# Reading a nanobody interface on a TIGR02444 family protein

The surface this nanobody covers is built mostly from helices. It combines greasy and aromatic patches with a scattering of charged side chains, and it belongs to a TIGR02444 family protein from Hyphomicrobiales.

Target sequence: MSPLPAHPAWNFVTRLYAAPDVAPACMRLQRLYDIDVTLMLFCLWRGSVCEAPLAPHLPNLMATAATWRISAVLPIRQTRMWLKAESASDPTMEGLYQRVLTAEIECEQGELLALTQHAEALCEGISEGPFPAVMAANLSGYLHAAGIAPTEADRTDMALILTAARG

Starting nanobody: QVKLQESGGGLVQPGESLTLSCAVSVRSFSLFEMGWYRQAPGKQREMVASIYNESEIYYLDSVKGRFTVSRDNTKNTVKLQMNSLKPEDTAIYYCNAEHIGLGLRRNYWGQGTQVTVSS

In silico complex, binder last:
Amino acid sequence: MSPLPAHPAWNFVTRLYAAPDVAPACMRLQRLYDIDVTLMLFCLWRGSVCEAPLAPHLPNLMATAATWRISAVLPIRQTRMWLKAESASDPTMEGLYQRVLTAEIECEQGELLALTQHAEALCEGISEGPFPAVMAANLSGYLHAAGIAPTEADRTDMALILTAARG
Amino acid sequence: QVKLQESGGGLVQPGESLTLSCAVSVRSFSLFEMGWYRQAPGKQREMVASIYNESEIYYLDSVKGRFTVSRDNTKNTVKLQMNSLKPEDTAIYYCNAEHIGLGLRRNYWGQGTQVTVSS
């Protein structure tokens, strides 16, 4: 059980990431462009609950995500990877590996929670969605803000993610 | 249904070579970090090598320079080339596939293939 507060955005992004073909699409984009998958999928969640475009708020959201990624998510991930390699032959370290793995996931959840608590990320007065056109615009807007002009392969991955998000 | 099937084990003399292969039936093979683990009788399982891509490869110190891991994402296979085999390399070798991210953990193991290097 995570000690972090429950939030619908976390349920949305974890279900989306688990959908068929979505994780590979996200990871191709992340490896190619060093984008933040948590933030990218948060952009889709925002379009599922809010009709207003996300683009005006992206600079602040990107700064928040970068702080979490640099200070928490990437360092704990490096620690987990080291533990996997160094303690693979030592079963007494399996418990430690699992605890660090859990902490890594909770750092990703903490990043997402910080995004939801950012004032510009909240959407007042909207309780129903999804808004498919807004979801698509938010995804494209994020890639643009990250300096990416999508290739045909990138647009294929974006379509896979969008299709899964709408279902 | 994810299935990992190892092959290529056998009985060899010290100094000889073997190639292990793992055929993986999984939808998104490129997503996974692939690994080879081994377990000798009376010992704990240990990671021998892992590979995500050509830039992200790990080797156990005792096999560096002798073993080479590779993967073919078009055939959904991972291979372990084992050269200069020693009696200490005798073990059951297991193929592993793992992905971790955004609350998702997928971790799959093969049935294992025996490698025996005569003493």
């Amino acid at each position: 059980m995570s000690p972090l507060p429950a939030h619908p955005a976390w349920n949305f992004v974890t279900r989306l990431y688990a959908a068929p073909d979505v994780a590979p699409a996200c990871m191709r984009l992340q490896r190619l462009y060093d984008i933040d998958v948590t933030l990218m999928l948060f952009c889709l969640w925002r379009g599922s609950v809010c009709e207003a475009p996300l683009a005006p708020h992206l600079p602040n959201l990107m700064a928040t995500a970068a702080t979490w990624r640099i200070s928490a998510v990437l360092p704990i991930r490096q620690t987990r990877m080291w533990l996997k390699a160094e303690s693979a032959s030592d079963p007494t370290m399996e418990g430690l590996y699992q605890r660090v793995l859990t902490a890594e996931i909770e750092c990703e959840q903490g990043e997402l929670l910080a995004l939801t608590q950012h004032a510009e990320a909240l959407c007042e007065g909207i309780s129903e969605g999804p808004f498919p056109a807004v979801m698509a615009a938010n995804l494209s807007g994020y890639l643009h803000a990250a300096g990416i002009a999508p290739t045909e392969a990138d647009r294929t991955d974006m379509a896979l993610i969008l299709t899964a998000a709408r279902g | 249904q994810v299935k990992l099937q190892e092959s290529g084990g056998g009985l060899v003399q010290p100094g000889e070579s073997l190639t292990l292969s793992c055929a993986v039936s999984v939808r998104s093979f490129s997503l996974f970090e692939m690994g080879w683990y081994r377990q000798a009788p009376g010992k704990q399982r240990e990671m021998v090598a892992s590979i995500y891509n050509e830039s992200e490869i790990y080797y156990l110190d005792s096999v560096k320079g002798r073993f080479t891991v590779s993967r073919d994402n078009t055939k959904n296979t991972v291979k372990l080339q084992m050269n200069s085999l020693k009696p200490e390399d005798t073990a059951i070798y297991y193929c592993n596939a793992e992905h971790i991210g955004l609350g998702l953990r997928r971790n799959y193991w093969g049935q294992g293939t025996q490698v025996t290097v005569s003493s």

All structures and outcomes here are computational predictions, and none has been checked in the lab. Residues are numbered sequentially along each chain, not by an antibody scheme. Each variant is built from, and compared with, the working design, meaning the best one so far.

## CDR3 and the surface around target Tyr17

The first variant pairs Leu102→Gly with Gly103→Met in the binder's CDR3. Leu102 lies against target Trp10, Tyr17, Val37 and Thr38, with a backbone hydrogen bond to Glu108, while Gly103 only grazes the target. Predicted binding is far weaker, and the model finds no reliable placement for the nanobody. Emptying a hydrophobic pocket and crowding the neighboring position could both contribute.

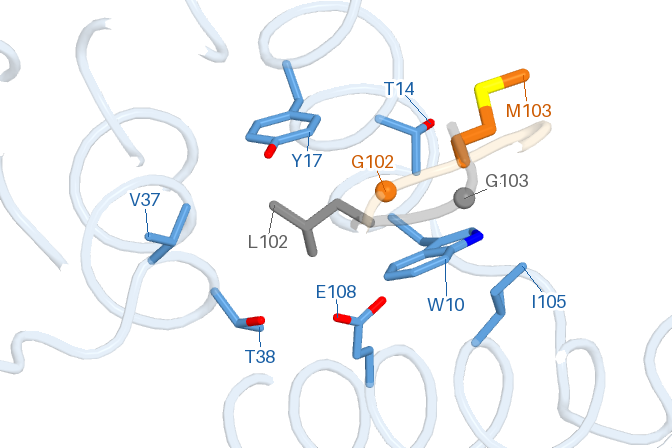
Leu102→Gly and Gly103→Met are overlaid on the earlier pose near target Trp10, Tyr17 and Glu108, with old side chains gray, new ones orange and target residues blue. The close-ups each come from a single predicted structure, whose polar contacts are dashed; the description keeps to bonds found in a majority of the models.

Next come Glu98→Asp and Gly101→Arg. Binder Glu98 forms a salt bridge with target Lys84 and a hydrogen bond with Tyr97, and Gly101 just brushes Tyr17 and Glu108. This variant is a better predicted binder and becomes the working design. Asp98 keeps the salt bridge. Arg101 lies along target Tyr17, Val37 and Arg77, hydrogen-bonds to Gln30 and pairs with Glu108. Those additions plausibly outweigh the like charge of Arg77, though the two mutations cannot be credited separately.

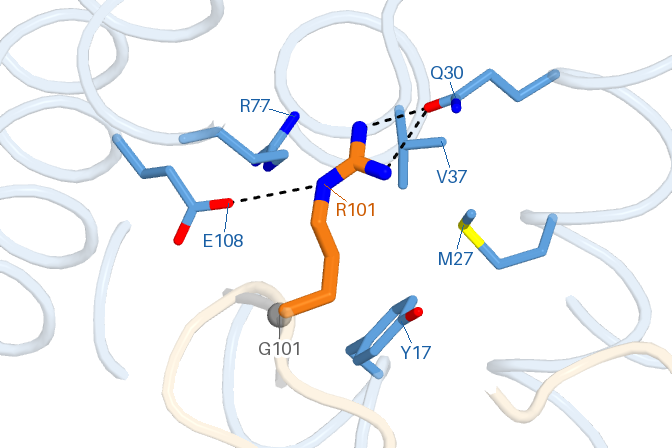
Gly101→Arg is shown among target Tyr17, Gln30, Arg77 and Glu108.

Leu102→Asn puts a polar group where the binder now touches target Trp10, Val13, Tyr17 and Glu108. The mutation is predicted to diminish binding. Asparagine keeps the backbone bond and adds a hydrogen bond to target Thr38, but loses Trp10 and Val13, suggesting that nonpolar contact is worth more here.

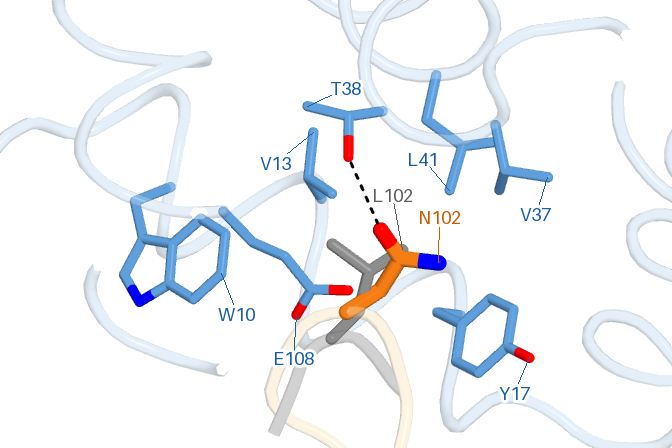
Leu102→Asn is shown with target Trp10, Val13, Tyr17 and Thr38.

## The patch around target Arg80, Lys84 and Leu101

Arg105→Ile replaces a binder residue that only skims target Tyr97, Gln98 and Leu101. It is predicted to be tolerated, with no clear gain, so Arg105 stays. Isoleucine makes similarly faint contact, with Leu101 and Ile105, so this position seems peripheral.

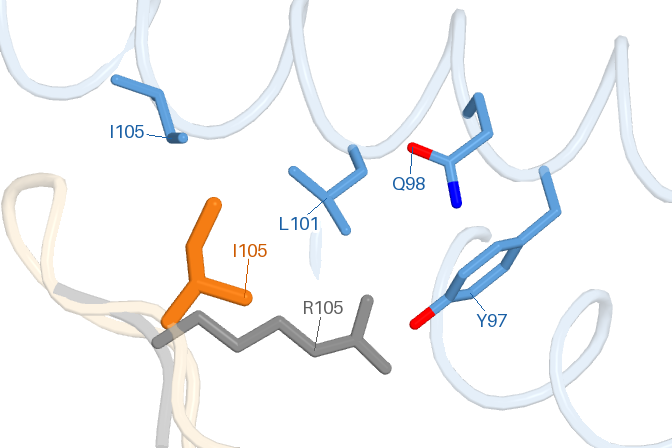
Arg105→Ile is shown beside target Tyr97, Gln98, Leu101 and Ile105.

Ser30→Arg in CDR1 arrives with Ile100→Phe in CDR3. The serine is in glancing contact with target Arg31, and the isoleucine rests on Arg80 and Leu101. Predicted binding is essentially unchanged, and neither mutation is kept. Arg30 finds no lasting partner, while Phe100 extends to target Glu104 and Ile105. Touching more surface does not automatically help.

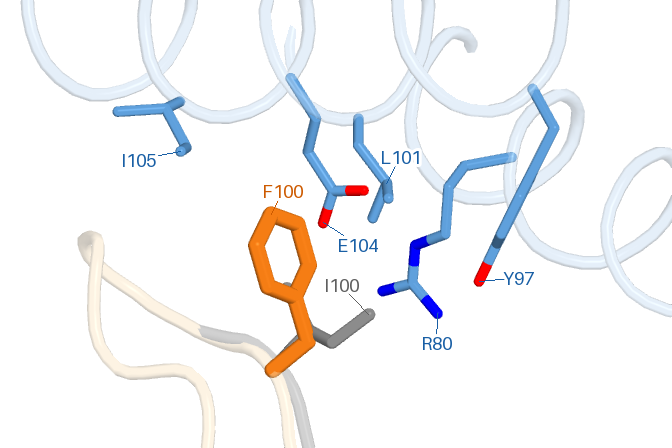
Ile100→Phe is shown with target Arg80, Leu101, Glu104 and Ile105.

Ser30→Leu and Glu33→Tyr change that same serine and a CDR1 glutamate paired with target Lys84. The result is a poorer predicted binder. The nanobody shifts, with Leu30 meeting target Pro24 and Tyr33 lying against Lys84 and Tyr97 while hydrogen-bonding to Arg80. Giving up a negative charge beside two basic residues is a likely cost, although the shift complicates the reading.

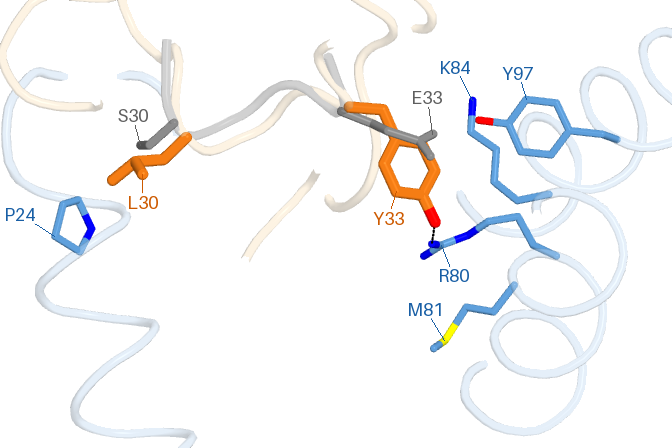
Glu33→Tyr and Ser30→Leu are shown near target Pro24, Arg80 and Lys84, with the old binder overlaid on the new pose.

Asp98→Glu restores the original partner of target Lys84, while Ile100→Lys alters the binder's contact with Arg80 and Leu101. Together they are predicted to be damaging. The salt bridge survives, but Lys100 holds only Leu101. Its positive charge may be unwelcome near Arg80, and the longer acid may also play a part.

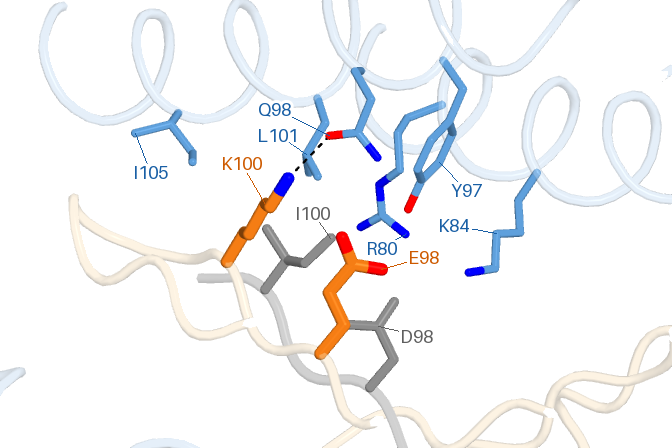
Ile100→Lys and Asp98→Glu are shown near target Arg80, Lys84 and Leu101.

## CDR1 and the stretch around target Met27

Leu31→Gly removes a binder side chain that sits against target Ala23 and Met27. This is predicted to boost binding greatly, and the variant becomes the working design. Glycine itself hardly reaches Met27, and the gains appear elsewhere. Binder Arg27 forms a salt bridge with target Asp157, and Glu33 adds one with Arg80 as well as contact with Met81, while framework Gln44 leaves target Pro91. Less bulk, or a more flexible backbone, may let the nanobody settle more favorably.

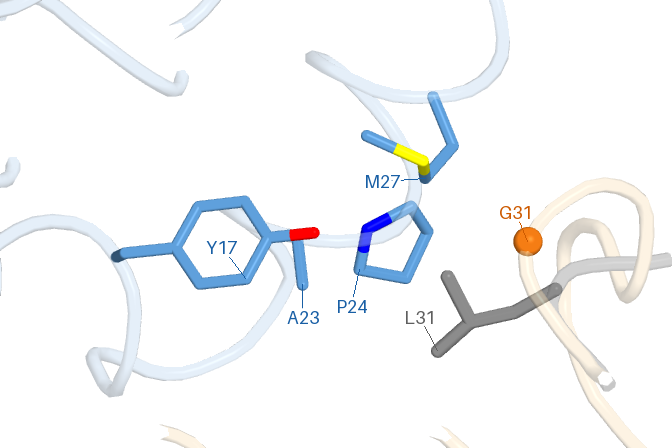
Leu31→Gly is shown beside target Tyr17, Ala23, Pro24 and Met27.

Arg27→Tyr and Ile100→Pro alter the binder's new link to target Asp157 and its contact with Arg80 and Leu101. Predicted binding is much weaker. Tyr27 touches target Ala25 and Leu160 and hydrogen-bonds to Asp157, but cannot form a salt bridge. Pro100 makes only faint contact, and neighboring Arg101 loses its bonds to target Gln30 and Glu108, hinting that proline distorts CDR3.

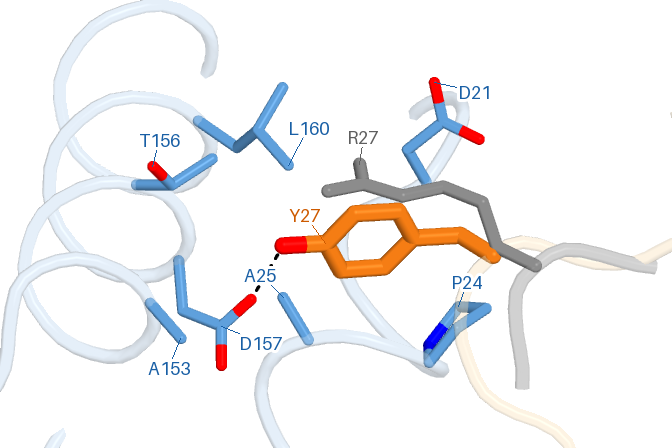
Arg27→Tyr is shown near target Ala25, Asp157 and Leu160.

## CDR2 and the neighboring loops

Glu33→Trp comes with Leu102→Ser. The binder's glutamate bridges target Arg80 and Lys84, and its leucine occupies the pocket at Trp10, Val13 and Tyr17. This variant is a far poorer predicted binder, with no dependable docked position. It removes both a charge match and a hydrophobic anchor, and either loss could matter.

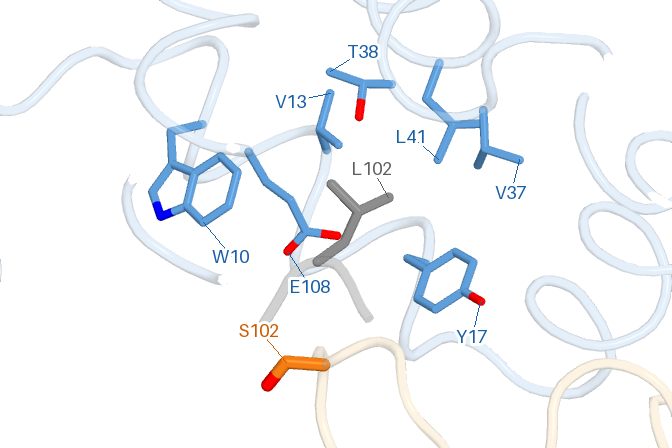
Leu102→Ser is overlaid on the earlier pose near target Trp10, Val13 and Tyr17.

Tyr52→Met changes a CDR2 ring resting on target Met81, and Leu102→Ile reshapes the binder's residue in the Trp10 pocket. The pair is predicted to be highly damaging. Ile102 still reaches Trp10, Val13 and Tyr17 and keeps its backbone bond. Met52 instead meets target Met27, while binder Glu56 loses Gln78 and Tyr58 loses Met81 and Trp82. That suggests a loosened CDR2, though isoleucine's different branching may also count.

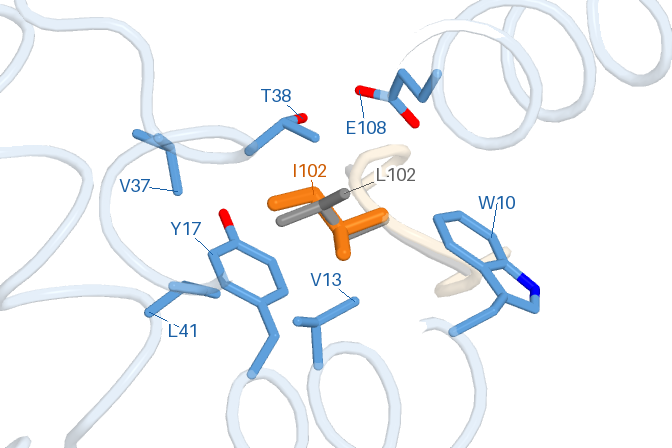
Leu102→Ile is shown among target Trp10, Val13, Tyr17 and Val37.

Gly31→Asn and Tyr52→Val add a side chain near target Met27 and remove the ring from Met81. Predicted binding falls sharply, and the modelled placement becomes uncertain. Crowding in CDR1 and lost contact in CDR2 are both possible causes.

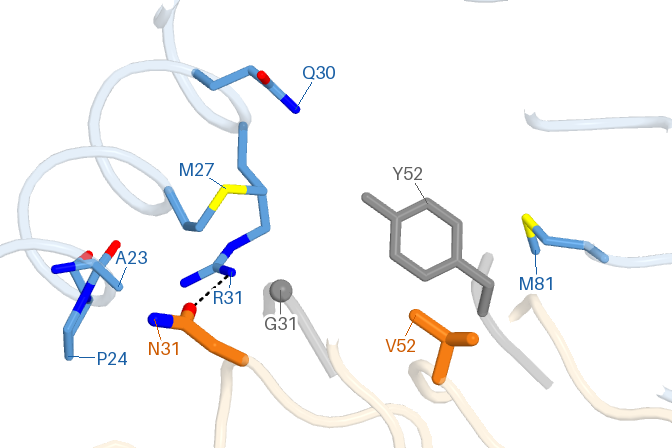
Gly31→Asn and Tyr52→Val are shown near target Met27, Arg31 and Met81.

Arg101→Lys keeps the charge of a binder residue that touches target Tyr17, Met27 and Arg77 and bonds to Gln30 and Glu108. The swap is predicted to diminish binding. Lysine retains the Glu108 salt bridge but not the Gln30 hydrogen bond. Arginine's broad, flat tip probably serves both partners better.

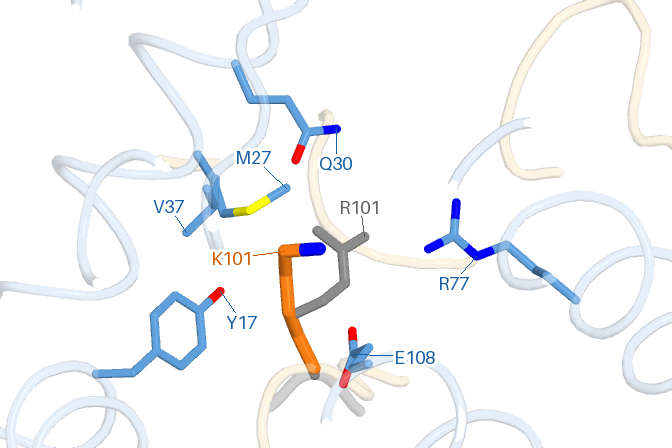
Arg101→Lys is shown with target Tyr17, Gln30, Arg77 and Glu108.

Gly31→Arg is combined with Tyr58→Gly. The binder's glycine sits close to target Met27, and its CDR2 tyrosine covers Met81, Trp82 and Ala85. This makes a much poorer predicted binder. Neither new residue holds a stable contact, and binder Glu56 and His99 lose contacts too. Added bulk at position 31 and the missing ring may each unseat the nanobody.

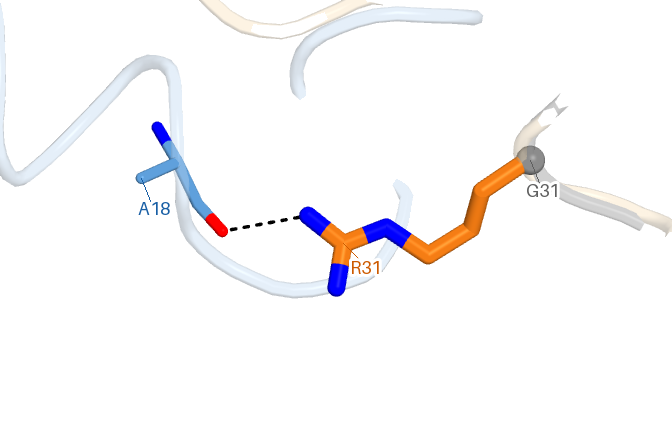
Gly31→Arg is shown with target Ala18, with the old binder overlaid on the new pose.

Tyr58→Asn and Arg101→Lys revisit the binder's contacts with the target's Met81 patch and with Gln30 and Glu108. Predicted binding is weaker. Asn58 only grazes Met81, Lys101 again misses Gln30, and binder Glu33 loses target Lys84. Since the lysine is unfavorable alone, the cost of the asparagine is unclear.

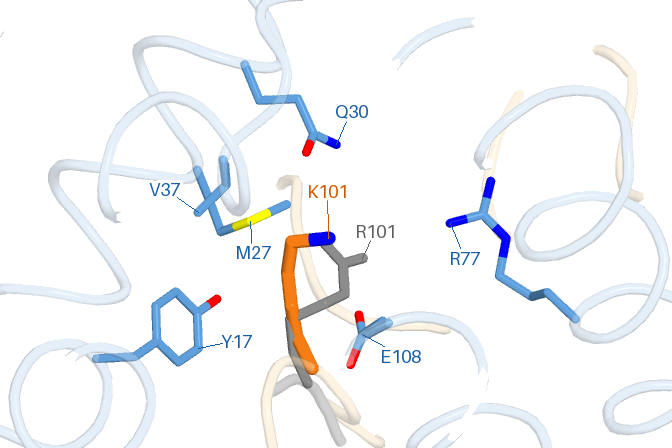
Arg101→Lys is shown in this double mutant near target Tyr17, Gln30 and Glu108.

## The CDR3 contact with target Tyr17 and Met27

His99→Val replaces a binder ring that hydrogen-bonds to target Tyr17 and lies against both Tyr17 and Met27. The mutation is predicted to be damaging. Valine makes no persistent contact, probably because it is too short, and its side chain cannot hydrogen-bond.

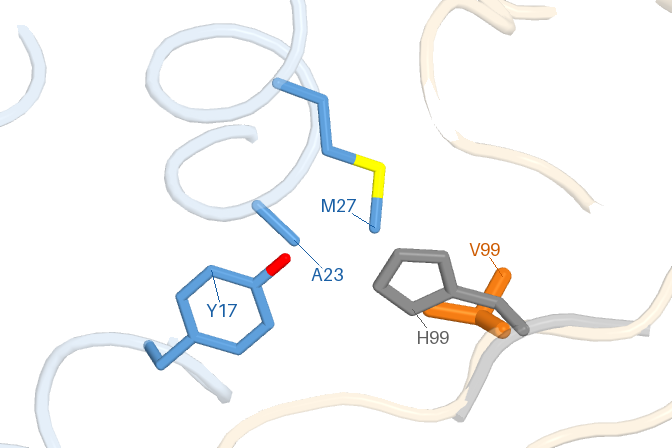
His99→Val is shown near target Tyr17, Ala23 and Met27.

## What this surface asks of a binder

The best design carries Leu31→Gly, Glu98→Asp and Gly101→Arg. It is a far better predicted binder than the start, and its interface is modelled with confidence.

Final nanobody: QVKLQESGGGLVQPGESLTLSCAVSVRSFSGFEMGWYRQAPGKQREMVASIYNESEIYYLDSVKGRFTVSRDNTKNTVKLQMNSLKPEDTAIYYCNADHIRLGLRRNYWGQGTQVTVSS

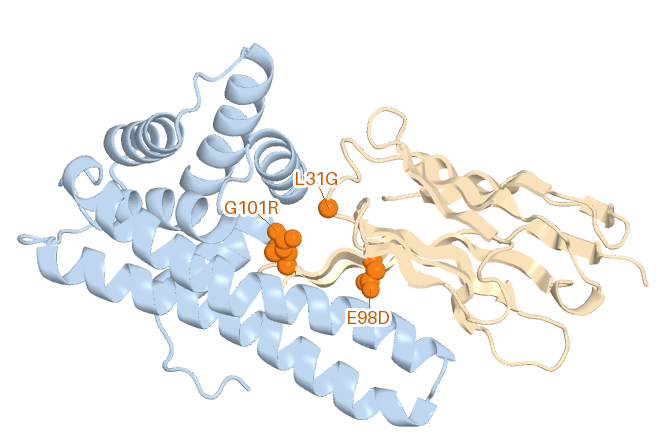
The final complex has the target in pale blue, the binder in pale orange and the side chains that differ from the start as orange spheres.

The predictions favor a CDR3 gathered around target Tyr17. Binder His99 supplies a ring and a hydrogen bond, Arg101 reaches Gln30 and Glu108, and Leu102 provides a nonpolar anchor against Trp10 and Val13. Single mutations support each of these choices, as well as glycine over leucine at position 31.

With less direct evidence, they favor acids at binder positions 33 and 98 facing the target's Arg80 and Lys84 patch, Arg27 opposite Asp157, a hydrophobic side chain at 100, and tyrosines at 52 and 58 over Met81. Position 105 appears more forgiving.

The predictions argue against bulk at binder position 31, a small or polar residue at 102, valine at 99 and lysine at 101. Lysine or proline at 100, and aromatic replacements for Glu33, also warrant caution, although they appear only alongside other mutations.